# Fitting a minibinder to a tick lipocalin

How can a small helical protein grip a site built from strands and loops? The site on this putative lipocalin from the tick Rhipicephalus microplus mixes greasy side chains with charged and polar groups. A binder has to cover the greasy ones without leaving the others cut off from water and short of a partner.

Target sequence: MVVKELFVLLLASYSTTLECKLPVLSLRVLSIQKFLWTKEQIWTFNTTKPSRNRCQVDELKNMKKTSIYFMRCFYMNMKKICIKKLGKFSRFRPQRMEIDMTGRNYTVHEDILYASKTFGCAVIMVTTKQLKRRITFDLRVRIHR

Starting minibinder, 72 residues: SDFDDEEFLALKASGKLDDYELVPVFLPEFAKASKGMSRAEQKELFVTKFVRFWPGQTEKQAETFFEMLYPQ

All structures and outcomes here are computed rather than measured, so real binding may differ. Each step changes the parent, meaning the best design so far. Substitutions always refer to binder residues.

## Step 1: Q61W

Q: What's the verdict on Q61W?

A: Unfavourable, with much weaker predicted binding. The parent's Q61, in helix 4, lies against target T48 and hydrogen-bonds to its backbone. The tryptophan variant has no reliable placement on the target. A rigid indole probably cannot reproduce the bond made by glutamine's flexible amide.

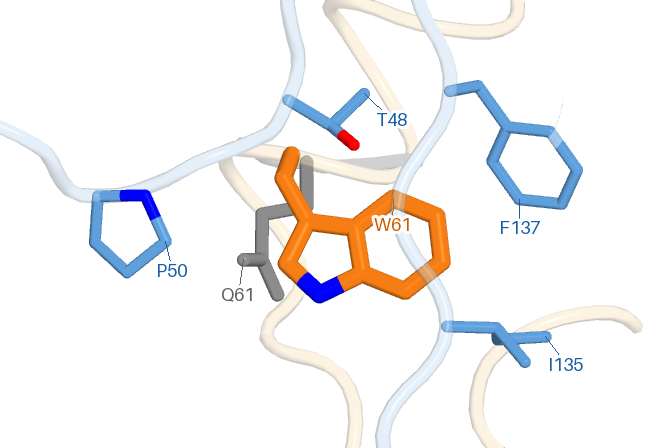
Q61W near target T48, P50, I135 and F137, with the old side chain gray, the new one orange and target residues blue. In every panel, a dashed line is a polar contact in that particular model; the text follows the consensus of the predictions, so the two can differ.

## Step 2: L27V

Q: Which is expected to bind more tightly, the L27V variant or the parent?

A: The variant, by a wide margin. In helix 2, the binder's leucine only grazes target L25, whereas valine rests against target Y114. The shorter side chain may let the helix settle closer to this hydrophobic patch. L27V is carried forward.

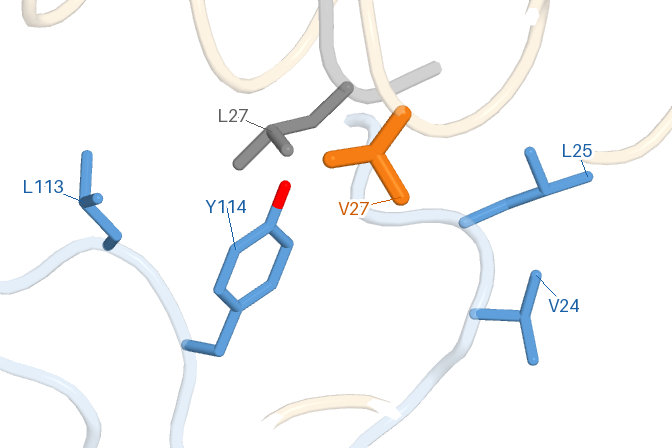
L27V with target V24, L25, L113 and Y114.

## Step 3: T64H and F65I

Q: How do T64H and F65I together affect binding?

A: Predicted binding suffers badly. These helix 4 neighbours have separate partners in the parent: T64 meets target T48, and F65 meets target F137. With both replaced, the model cannot place the binder with confidence. Histidine adds bulk and isoleucine branches close to the backbone, so either could upset the fit.

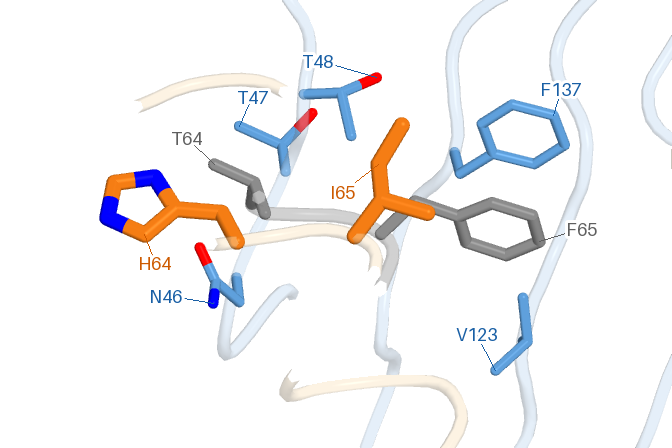
T64H and F65I laid onto the parent's pose, near target N46, T47, T48 and F137.

## Step 4: Y20N and F65L

Q: Would combining Y20N and F65L give me a better binder?

A: Yes, the prediction is a better binder. In the current parent, Y20 of helix 2 spans target Q95, D111 and L113; asparagine keeps only D111, a reasonable neighbour for a small polar amide. L65 retains the contact with target F137.

Elsewhere, binder V23 gains target L113, while binder V27 and L69 gain target V24. Binder D18 loses its salt bridge to target R96, and binder P24 leaves L113. The added hydrophobic contact may outweigh these losses, but neither substitution can be credited alone. Both are carried forward.

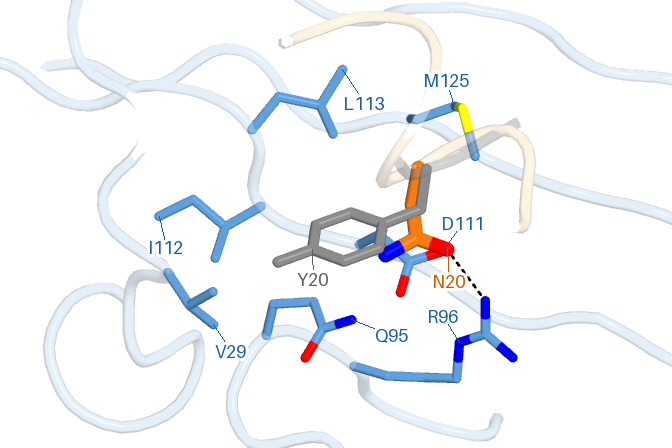
Y20N with target Q95, R96, D111 and L113.

## Step 5: Y70L

Q: What does Y70L do to complex formation?

A: It is predicted to leave it about the same. The loop residue Y70 leans on target V24, which leucine scarcely reaches. Meanwhile, binder D18 regains its salt bridge to target R96, and binder N20 and L69 pick up target M125 and V123, respectively. Gains and losses may cancel, and the parent stays.

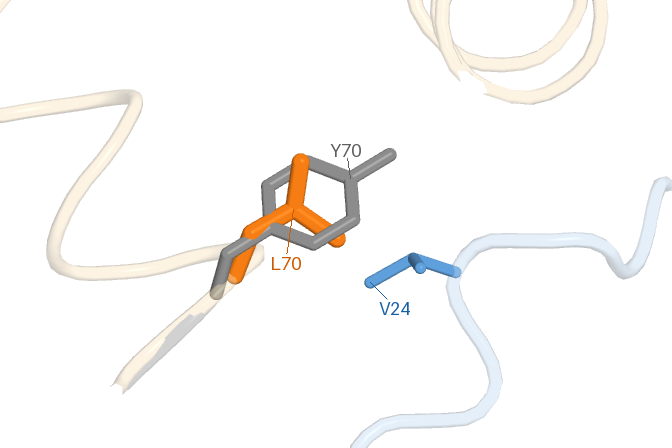
Y70L beside target V24.

## Step 6: T64S

Q: How does T64S fare?

A: Unfavourably, with far weaker binding expected. Serine keeps threonine's hydroxyl but lacks its methyl group, and the contact with target T48 almost vanishes. Binder V27, L69 and Y70 all lose target V24, although binder P24 gains target L113. The methyl group seems to help seat helix 4, with effects well beyond its own neighbourhood.

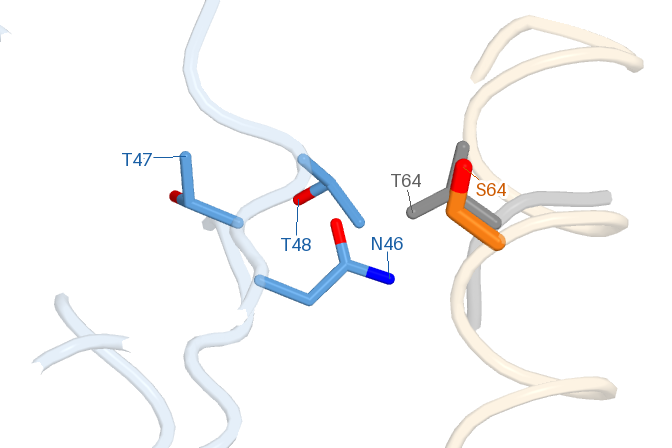
T64S with target N46, T47 and T48.

## Step 7: N20F

Q: Between the N20F variant and the parent, which should bind more tightly?

A: The parent, by far, in the prediction. N20 sits against target D111, while the phenylalanine variant finds no dependable pose. Size alone is an unlikely explanation, since earlier designs accommodate tyrosine here. More plausibly, a side chain with no polar group is a poor neighbour for the carboxylate.

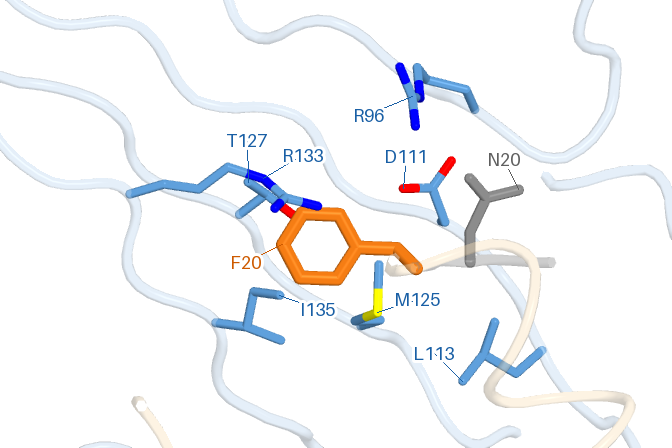
N20F laid onto the parent's pose, near target R96, D111, L113 and M125.

## Step 8: F50L

Q: How would you characterise the effect of F50L?

A: Strongly unfavourable for modelled binding. F50 reaches from helix 3 to target F137, which binder V23, L65 and M68 also touch. With leucine, the complex becomes uncertain. The smaller side chain may leave a gap in this hydrophobic cluster or loosen the binder's own core.

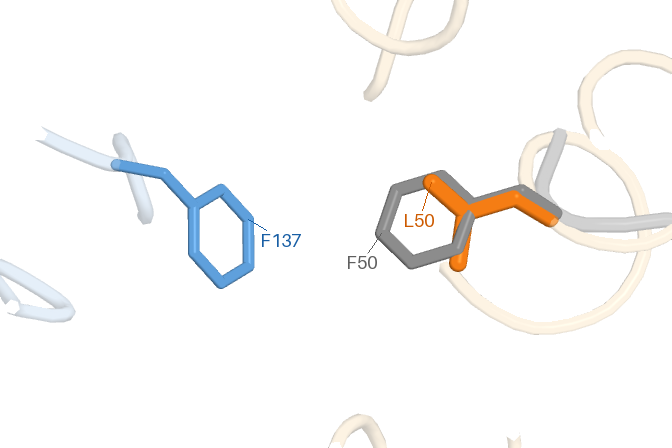
F50L laid onto the parent's pose, beside target F137.

## Step 9: N20F and L65F

Q: Would ordering N20F with L65F get me a better binder?

A: No, a much worse one is predicted. The parent's N20 touches target D111 and its L65 touches target F137, but the variant has no trustworthy docking position. N20F does comparable damage alone, so it is sufficient to explain the result. Restoring the original phenylalanine at 65 does not rescue it.

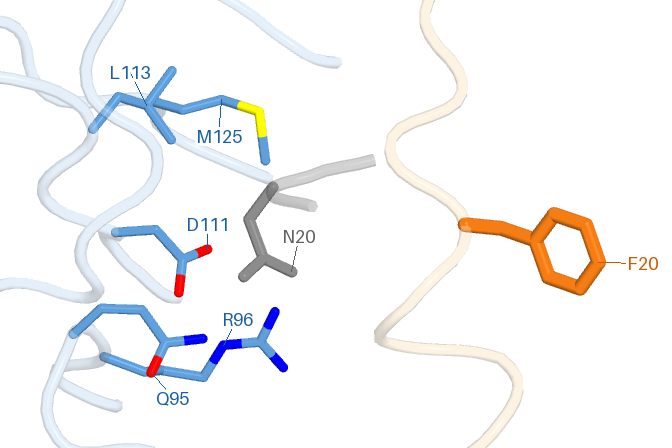
N20F laid onto the parent's pose, near target Q95, R96, D111 and L113.

## Step 10: V23T and L65A

Q: What is the outlook for the complex with V23T and L65A?

A: Its formation is predicted to be heavily disfavoured. V23, in helix 2, contacts target L113 and F137, and L65 also meets F137. No convincing arrangement emerges for the variant. Threonine brings a hydroxyl into a greasy spot and alanine removes most of a hydrophobic side chain; their separate costs are unknown.

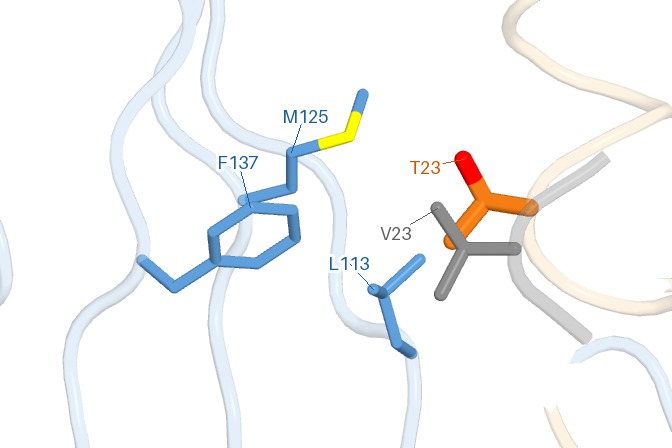
V23T laid onto the parent's pose, with target L113, M125 and F137.

## Step 11: Q61R

Q: What's the verdict on Q61R?

A: Unfavourable: computed binding is far weaker. As with tryptophan, the binder's placement becomes unreliable once Q61 and its bond to the target's T48 backbone are gone. Arginine can donate hydrogen bonds, but it is longer and charged, so polarity alone appears insufficient.

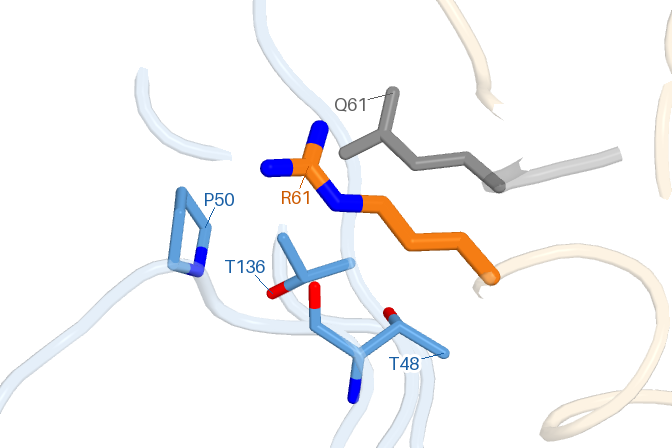
Q61R with target T48, P50 and T136.

## Step 12: N20L

Q: Is the N20L variant or the parent likely to hold the target more tightly?

A: The parent is predicted to, by a large margin. Leucine is close to asparagine in size, yet exchanging the amide beside target D111 for hydrocarbon leaves no credible pose. Together with N20F, this suggests that the position needs a polar group.

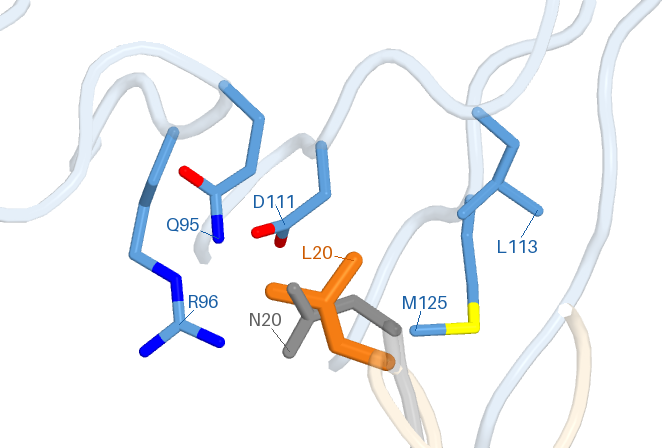
N20L with target Q95, R96, D111 and L113.

## Step 13: A31E

Q: What effect does A31E have on binding?

A: Expected binding falls sharply. A31, in helix 2, just brushes target L25. Glutamate reaches target V24, but binder V27, L69 and Y70 all lose that residue. A charged side chain seems to displace better-suited partners from a hydrophobic surface.

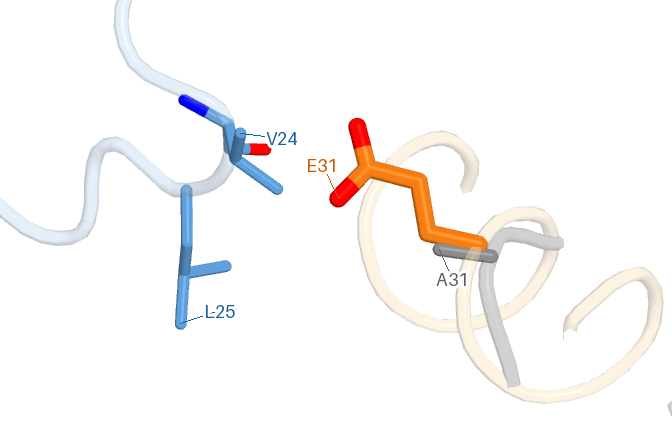
A31E beside target V24 and L25.

## Step 14: V23Y

Q: Would V23Y give me a better binder than the parent?

A: No, the model points to a far worse one. Tyrosine keeps valine's contacts with target L113 and F137 and adds M125. However, binder V27, L69 and Y70 again come away from target V24. The larger ring may act as a wedge, gaining contact locally while opening the interface elsewhere.

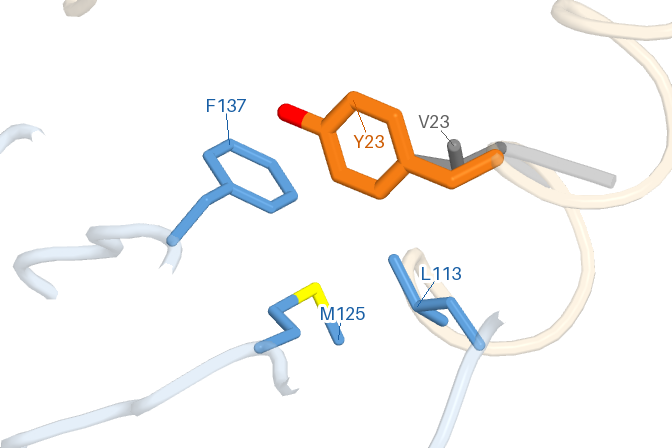
V23Y with target L113, M125 and F137.

## Step 15: P28R

Q: How is P28R expected to affect complex formation?

A: Complex formation is predicted to be favoured. P28, in helix 2, touches target L25, whereas arginine lies against target L27. No new salt bridge appears. Arginine's long hydrocarbon stem can cover a leucine while its charge stays in water, and removing proline may also steady the helix. P28R is carried forward.

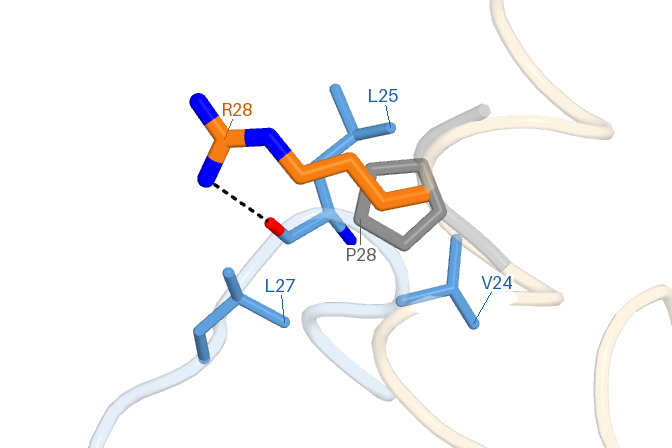
P28R with target V24, L25 and L27.

## Step 16: Q61L

Q: Where does Q61L come out?

A: Well behind, with much weaker modelled binding. Leucine still touches target T48 and adds F137, but it cannot make the backbone hydrogen bond, and the binder shifts. Binder D19 loses target M125 and its salt bridge to R133, while binder N20 trades target D111 for T127. Binder V23 gains target M125 and binder P24 gains target L113, apparently too little to compensate. Glutamine's bond probably helps hold the binder in register.

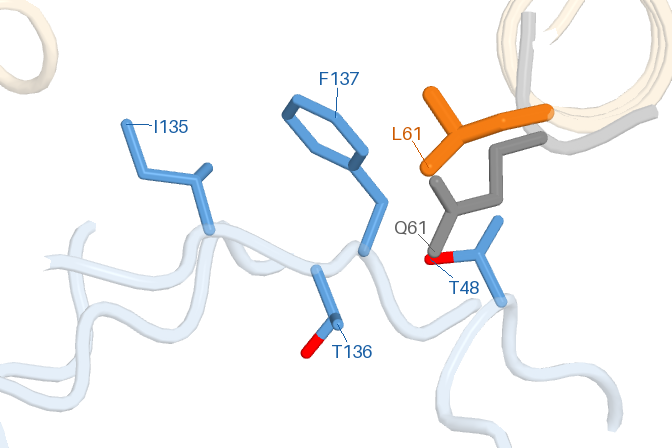
Q61L with target T48, I135, T136 and F137.

## Step 17: M68Q

Q: Which binds more tightly in the model, the M68Q variant or the parent?

A: The parent, by a long way. M68, in helix 4, nestles among target N46, T47, F137, D138 and L139. The variant adopts a different pose, with glutamine only skimming target K79 and K80. The two side chains are similar in length, so the recess probably favours methionine's nonpolar character.

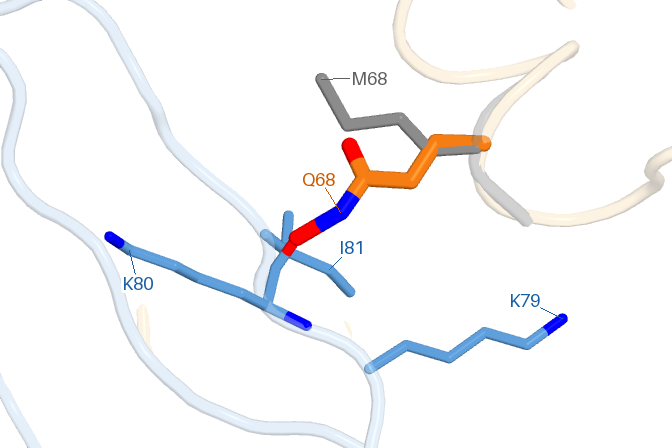
M68Q near target K79, K80 and I81, with the old binder laid onto the new pose.

## Step 18: V25A and Q57R

Q: How would you describe the effect of V25A with Q57R?

A: Predicted binding suffers greatly. Binder V25, in helix 2, makes only glancing contact with target L27, while the loop residue Q57 hydrogen-bonds to the backbone of target I135. The variant's position on the target is unresolved. Losing that bond is a plausible cause, but V25A could also weaken the binder's fold, and neither is tested alone.

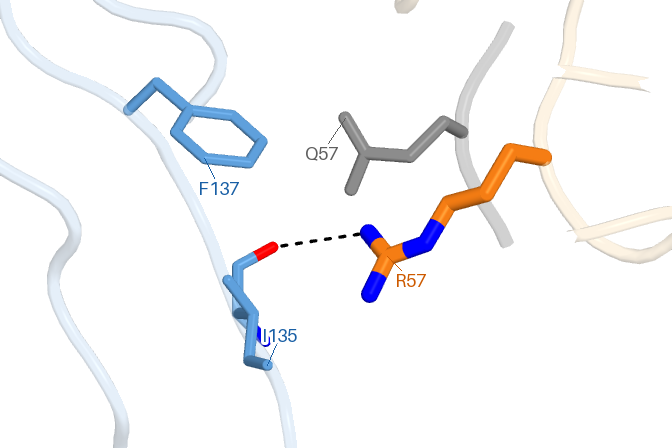
Q57R with target I135 and F137.

## What this target wants from a binder

The best design comes from step 15 and carries Y20N, L27V, P28R and F65L. It is predicted to bind far better than the start, with a confidently modelled interface.

Final sequence: SDFDDEEFLALKASGKLDDNELVPVFVREFAKASKGMSRAEQKELFVTKFVRFWPGQTEKQAETLFEMLYPQ

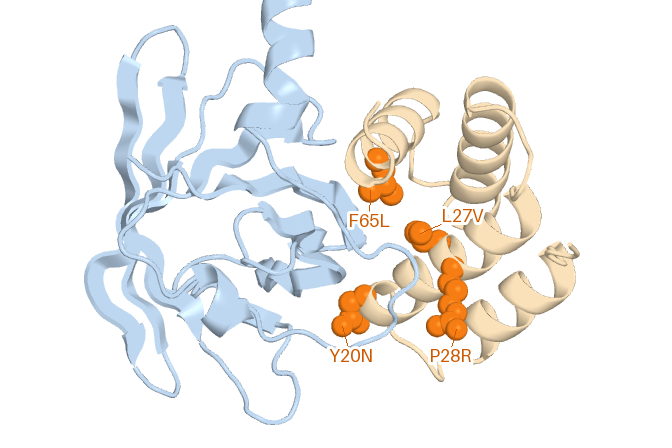
The final complex, with the target pale blue, the binder pale orange and side chains that differ from the start shown as orange spheres.

The predictions favour a closely fitted hydrophobic cluster around target F137: a compact valine at binder position 23, phenylalanine at 50 and methionine at 68. Leucine serves at 65, though its benefit is not isolated. A second patch, around target V24, takes binder V27, L69 and Y70, with leucine about equivalent at 70. Nearby, arginine is preferred to proline at 28.

Polar contacts appear to position these patches. The predictions favour glutamine at 61 and threonine at 64 against target T48, and a polar residue such as asparagine at 20 beside target D111. The best design also keeps binder Q57's bond to the target's I135 backbone, and salt bridges from binder D18 and D19 to target R96 and R133, though none is tested in isolation.

The changes to avoid, according to the predictions, are purely nonpolar side chains at 20, a bulky ring at 23, glutamate at 31, trimming 50 or 64, replacing Q61, and a polar amide at 68. An added contact is a poor trade when it pulls the binder off target V24 or costs the bond to the T48 backbone.